The binder covers a helix and a neighbouring strand on PurS, a phosphoribosylformylglycinamidine synthase subunit from Methanobacteriaceae. This surface is rich in acidic side chains, with some lysines and hydrophobic patches among them, and the strand offers backbone for hydrogen bonding.

Target sequence: MDYNVEVKTSLKRGMLNPEASTIEKALALLNFEVKDTKTINIIQFTISADNKEDALAQVDEMCQKLLCNPVIHDYEINISEE

Starting nanobody sequence: EVQLVESGGGVVQPGGSLRLSCAASGFTVSDYNMHWVRQAPGKGPEWVSSINSVLGYTLYADSVKGRFTISRDNSKNTLYLQMNSLRPEDTALYYCARTAAYQDSDTIRVSSIDYSSQGTLVTVSS

Structure prediction before any mutation:
Amino acid sequence: MDYNVEVKTSLKRGMLNPEASTIEKALALLNFEVKDTKTINIIQFTISADNKEDALAQVDEMCQKLLCNPVIHDYEINISEE
Amino acid sequence: EVQLVESGGGVVQPGGSLRLSCAASGFTVSDYNMHWVRQAPGKGPEWVSSINSVLGYTLYADSVKGRFTISRDNSKNTLYLQMNSLRPEDTALYYCARTAAYQDSDTIRVSSIDYSSQGTLVTVSS
């Protein structure tokens, strides 16, 4: 069966995020005050798997090996049948 | 109070075996994704293995697949890493770690490591 996959990744709490810091500084120069800015990366793709549990395990393996760094990232895997 | 206490490290010859233990208190190991991470001298942390809380599947880094086995014993609230066919490049500080996992039928959410053990040194030398 084919599954649509979405992987959202972000830096774990307390990690330095230069992009978010740059955005906050730029917004302050425009007189917008914000806090707790984060960036989230989203990767979407389709995989073939025997069932949803197998698909989740394969994508989690992809996250551990390539898509994320489990030491510094939080991630969320969403799967739906095509 | 959440605690993770590891044991079982030591010096072993290449080809030897060791079993690491990670005793948990303050939480139930089967409620969390559990991991082994290692750090070799002069290198950054390297993920070794994971066991998923809900589905129970296990994952391994390619460098250890076929040689290492992660397991848990829920009656002892303990995580294990059985290390066989050890090589000099397996020399590292090994620690266990947990991540929160939230799973329903379509979603896995994995937080970053919130608690880890201090580490136990494994030295593989000829």

Numbering is sequential along each chain and follows no antibody scheme. All structures and outcomes here are model predictions, and none is measured.

At the start, binder residues 106 to 112 run alongside the target strand, while binder W47, L55, Y57 and L59 lie against the helix. Every mutation is in the binder, and each mutant is built on and compared with the incumbent, the best design so far.

## Mutant 1: S50N and S112D

Binder S50 grazes target Q64, while S112 rests on target K12 and hydrogen-bonds to target D74. As a result of S50N and S112D, predicted affinity is lost. No reliable pose emerges, though an aspartate beside target D74 could be repelled.

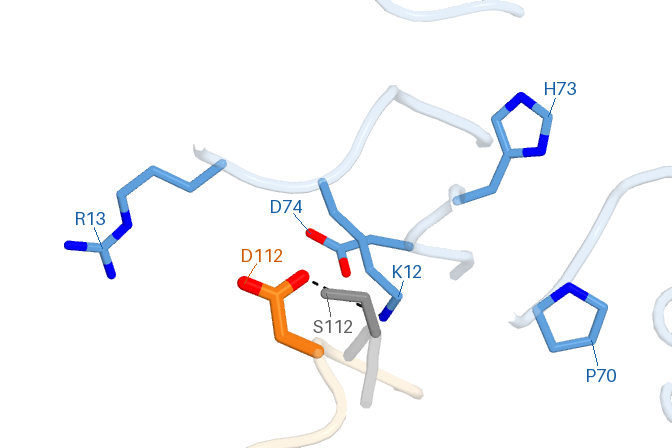
S112D is shown near target K12, H73 and D74, with the old side chain gray, the new one orange and target residues blue. In every panel, a dashed line is a polar contact in that particular model; the text counts only contacts that most of the models share.

## Mutant 2: S105G and I113D

Binder S105 lightly contacts target K52 and L56, as I113 does target K12 and P70. For this binder, S105G with I113D is predicted to hinder binding. The pose is uncertain, so extra loop flexibility and a poorly accommodated charge are only possible causes.

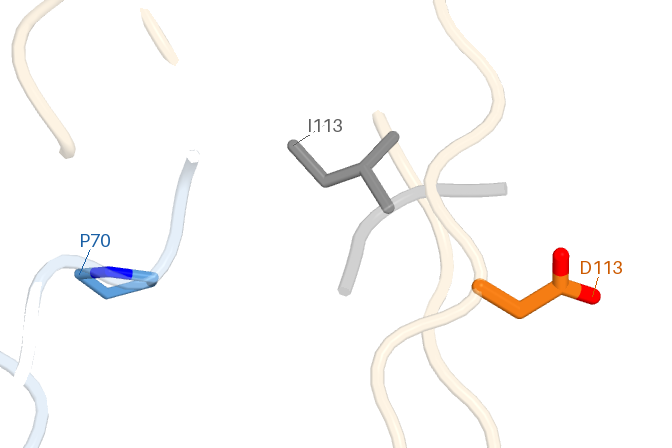
I113D is overlaid on the incumbent's pose beside target P70.

## Mutant 3: N52R and S112Y

Binder N52 just reaches target D60, and S112 engages target K12 and D74. With N52R and S112Y, modeled affinity falls. The mutant cannot be placed with confidence, but tyrosine may be too bulky for the space serine occupies.

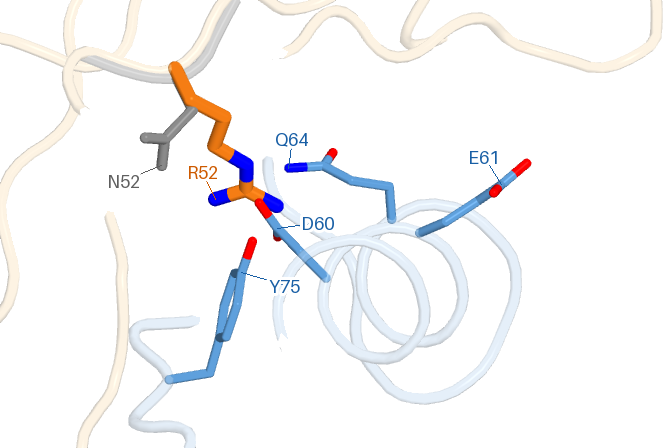
N52R is overlaid on the incumbent's pose near target D60, E61, Q64 and Y75.

## Mutant 4: L55V and S112A

Binder L55 leans on target E53, while S112 touches target K12 and hydrogen-bonds to target D74. When L55V and S112A are modeled, the complex is greatly stabilized, and this mutant becomes the incumbent.

Binder V55 still meets target E53. Binder A112 gives up the side-chain bond to target D74 but keeps the backbone one, nestles against target K12, I72 and H73, and adds a backbone bond with that histidine. A small nonpolar residue probably lets the loop settle along the strand, although neither mutation is tested alone.

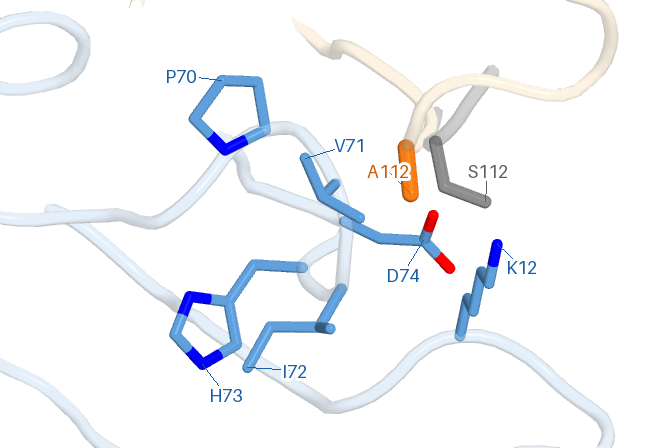
S112A is shown among target K12, I72, H73 and D74.

## Mutant 5: Y57L and I108Y

Binder Y57 covers target A57 and D60 and hydrogen-bonds to the latter. Binder I108 contacts target L56, D60 and I77. Y57L with I108Y is flagged as probably looser than the incumbent in the model.

Binder L57 only brushes target A57, and Y108 keeps target L56 and I77. Both lose target D60, which likely costs more than a new hydrogen bond to it from binder N52 repays.

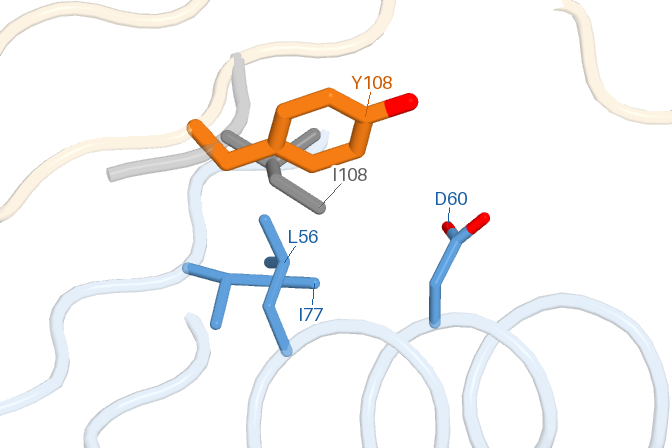
I108Y is shown with target L56, D60 and I77.

## Mutant 6: Y57D and S105K

Binder Y57 holds target A57 and D60, while S105 skims target K52, L56 and I79. The predicted status of Y57D with S105K is affinity greatly diminished versus the incumbent.

Binder D57 finds no lasting contact, K105 stays peripheral, and W47 no longer packs against target Q64. Replacing an aromatic hydrogen-bond donor with an acid probably sets up repulsion from target D60.

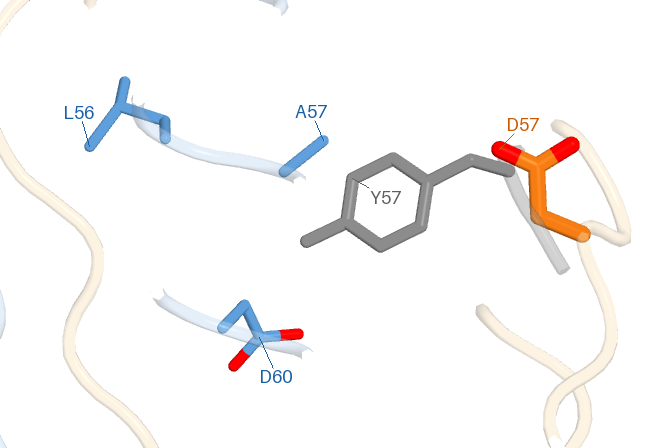
Y57D is shown with target L56, A57 and D60.

## Mutant 7: Y57N and V110W

Binder Y57 sits on target A57 and D60, and V110 meets target Y75 through packing and backbone pairing. As a result of Y57N and V110W, much of the computed affinity is lost. There is no dependable pose, but asparagine may be too short to replace the ring, and tryptophan may crowd the strand.

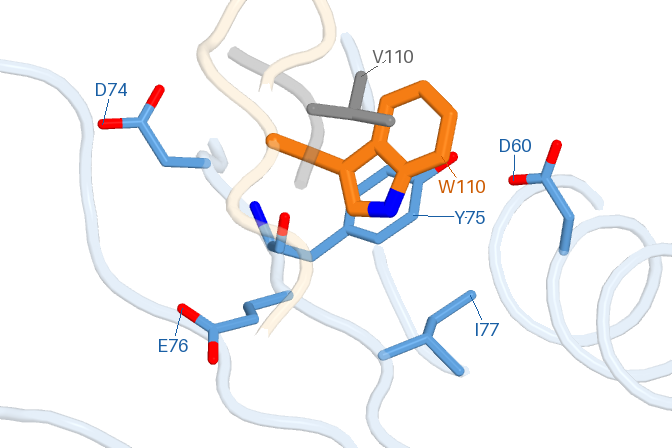
V110W is overlaid on the incumbent's pose near target D60, Y75 and I77.

## Mutant 8: S105R and R109Q

Binder S105 lies loosely by target K52, L56 and I79, and R109 forms a salt bridge with target E76. For this binder, S105R with R109Q is expected to hinder binding.

Binder Q109 still touches target E76 and hydrogen-bonds to it, while R105 makes only glancing contacts. A neutral amide is probably an incomplete substitute for the charge pair.

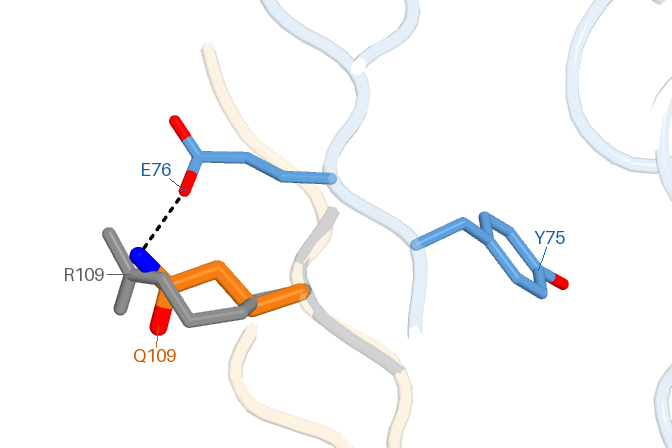
R109Q is shown with target Y75 and E76.

## Mutant 9: Y57F and S105D

Binder Y57 rests on target A57 and bonds to target D60, whereas S105 hardly engages the target. With Y57F and S105D, predicted affinity falls sharply.

Binder F57 retains only target A57, and D105 forms no salt bridge with nearby target K52. The tyrosine hydroxyl seems important, though adding an acid near an acidic surface may contribute.

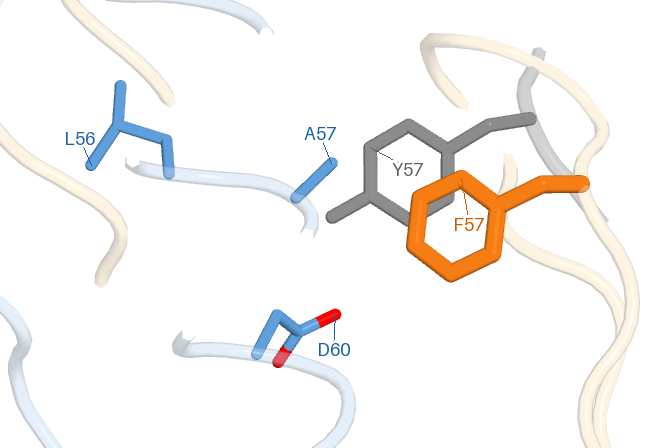
Y57F is shown with target L56, A57 and D60.

## Mutant 10: Y57F and A112G

Binder Y57 bonds to target D60, and A112 fits against target K12, I72 and H73. When Y57F and A112G are modeled, the complex is strongly destabilized. No trustworthy pose results, and the missing hydroxyl, the missing methyl or both could be responsible.

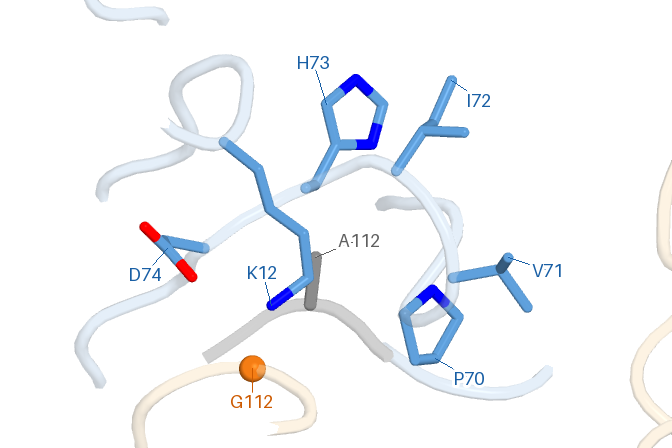
A112G is shown among target K12, I72, H73 and D74.

## Mutant 11: Q103Y and I108L

Binder Q103 grazes target L56, while I108 contacts target L56, D60 and I77. Q103Y with I108L is flagged as probably tighter in the model, and both mutations carry forward in the new incumbent.

Binder Y103 now rests on target L56. Binder L108 leaves target D60 but keeps target L56 and I77, including the backbone bond. Binder Y57 also gains target L56, and L59 gains target A57. Fuller burial of this hydrophobic patch is the likely benefit, with each mutation's share unresolved.

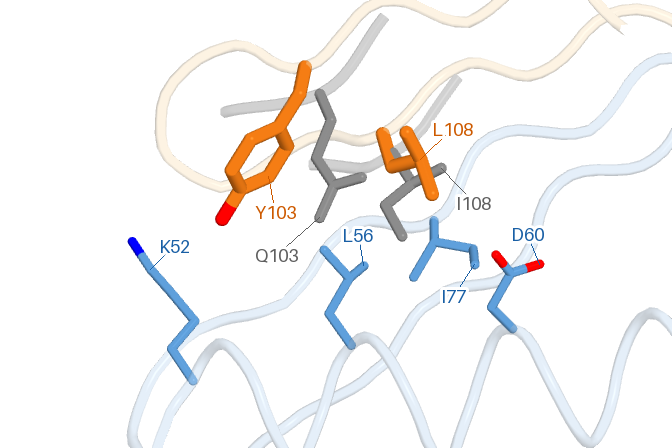
I108L and Q103Y are shown with target K52, L56, D60 and I77.

## Mutant 12: Y103M and S111N

Binder Y103 covers target L56, and S111 brushes target H73 and D74. The predicted status of Y103M with S111N is affinity roughly retained, and the incumbent stays.

Binder M103 also covers target L56, and N111 meets target D74. This suggests that hydrophobic contact at position 103 need not come from a ring.

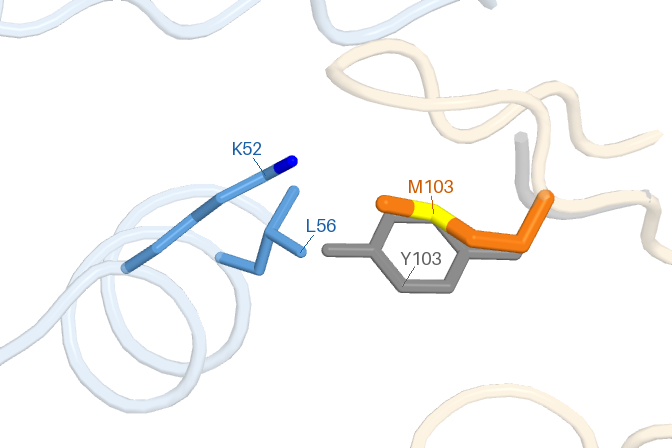
Y103M is shown with target K52 and L56.

## Mutant 13: L59N and I113V

Binder L59 spans target A57, D60 and E61, while I113 packs and backbone-bonds with target P70. As a result of L59N and I113V, a great deal of predicted affinity is lost.

Binder N59 keeps target E61 and, like S50, bonds to target Q64, while V113 adds target K12 and V71. However, binder V55 and Y57 lose packing on the helix. The new polar bonds apparently cannot make up for reduced hydrophobic cover.

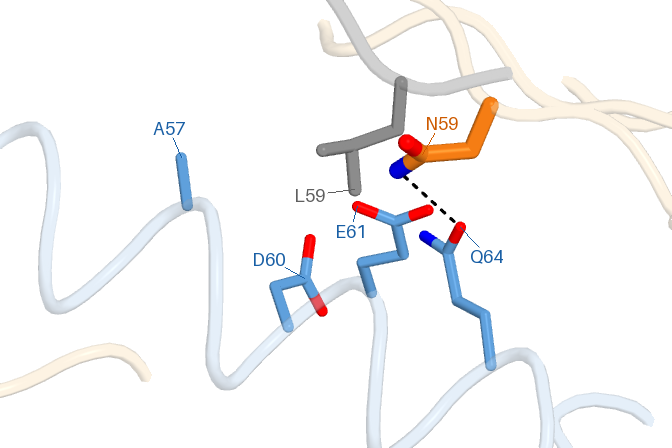
L59N is shown with target A57, D60, E61 and Q64.

## Mutant 14: L59T and S111T

Binder L59 lies across target A57, D60 and E61, and S111 just reaches target H73 and D74. For this binder, L59T with S111T is predicted to hinder binding severely. The pose is unresolved, but a shorter, more polar residue at position 59 is again a plausible cause.

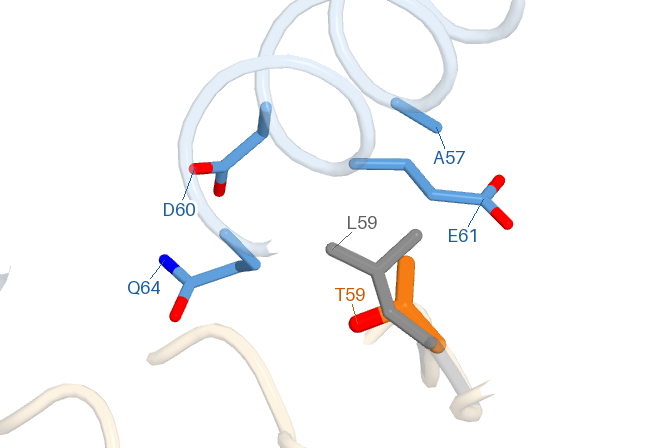
L59T is overlaid on the incumbent's pose near target A57, D60, E61 and Q64.

## Mutant 15: S50R and I113L

Binder S50 skims target Q64, and I113 holds target P70. With S50R and I113L, computed affinity falls steeply.

Binder R50 gains a salt bridge to target D60, and L113 adds target K12 and V71. Meanwhile, binder W47 loses its packing against target Q64 and K65, as V55 does against target E53. The long arginine may disturb how the binder sits on the helix, though its effect is not isolated.

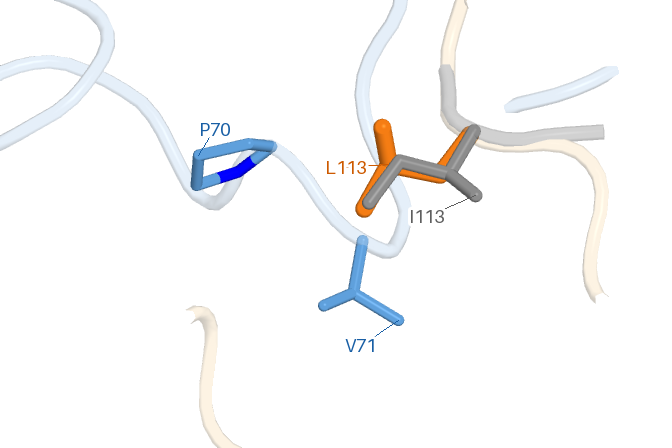
I113L is shown with target P70 and V71.

## Mutant 16: S105A and R109E

Binder S105 has a backbone hydrogen bond with target K52, and R109 pairs with the charge of target E76. When S105A and R109E are modeled, the complex is heavily destabilized.

Binder E109 puts a negative charge against target E76, A105 only grazes target K52, and I113 loses packing on target P70. Turning attraction into repulsion is the likeliest cause.

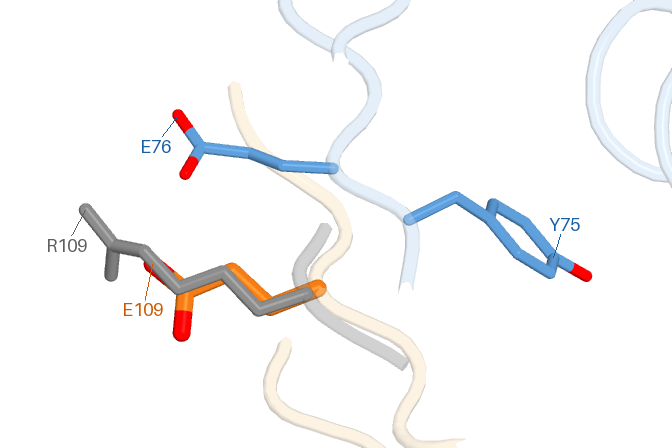
R109E is shown with target Y75 and E76.

## The best design and what the target favors

Mutant 11 is best overall, carrying L55V, Q103Y, I108L and S112A. Its predicted binding is far better than that of the start, and its interface is modeled with moderate confidence.

Final sequence: EVQLVESGGGVVQPGGSLRLSCAASGFTVSDYNMHWVRQAPGKGPEWVSSINSVVGYTLYADSVKGRFTISRDNSKNTLYLQMNSLRPEDTALYYCARTAAYYDSDTLRVSAIDYSSQGTLVTVSS

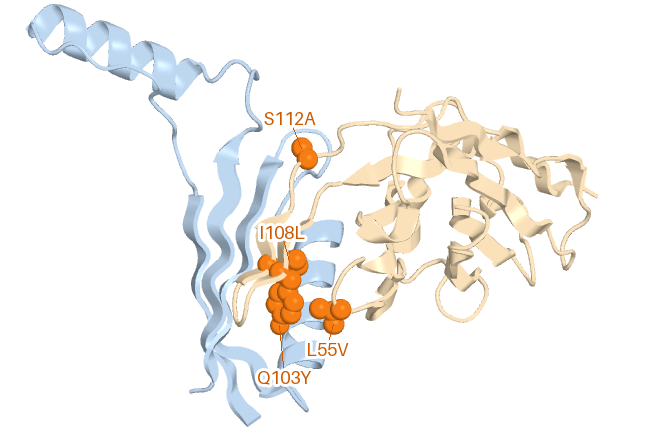
The whole complex shows the target in pale blue and the binder in pale orange, with side chains that differ from the start as orange spheres.

Because the mutations come in pairs, preferences at single positions are inferences. Along the target strand and adjoining loop, the predictions favor backbone pairing through binder positions 106, 108, 110, 112 and 113, with a compact alanine at 112. Salt bridges from binder R109 to target E76 and from binder D106 to target K52 support this stretch.

On the helix, they favor binder tyrosine 57, which both packs and bonds to target D60, and binder leucine 59. Hydrophobic side chains at binder positions 55, 103 and 108 complete the cover over target L56.

The predictions disfavor replacing binder Y57, placing short polar residues at 59, removing the positive charge at 109, or using acid, bulk or glycine at 112. They also argue against gaining a hydrogen bond or salt bridge at the expense of packing on the helix.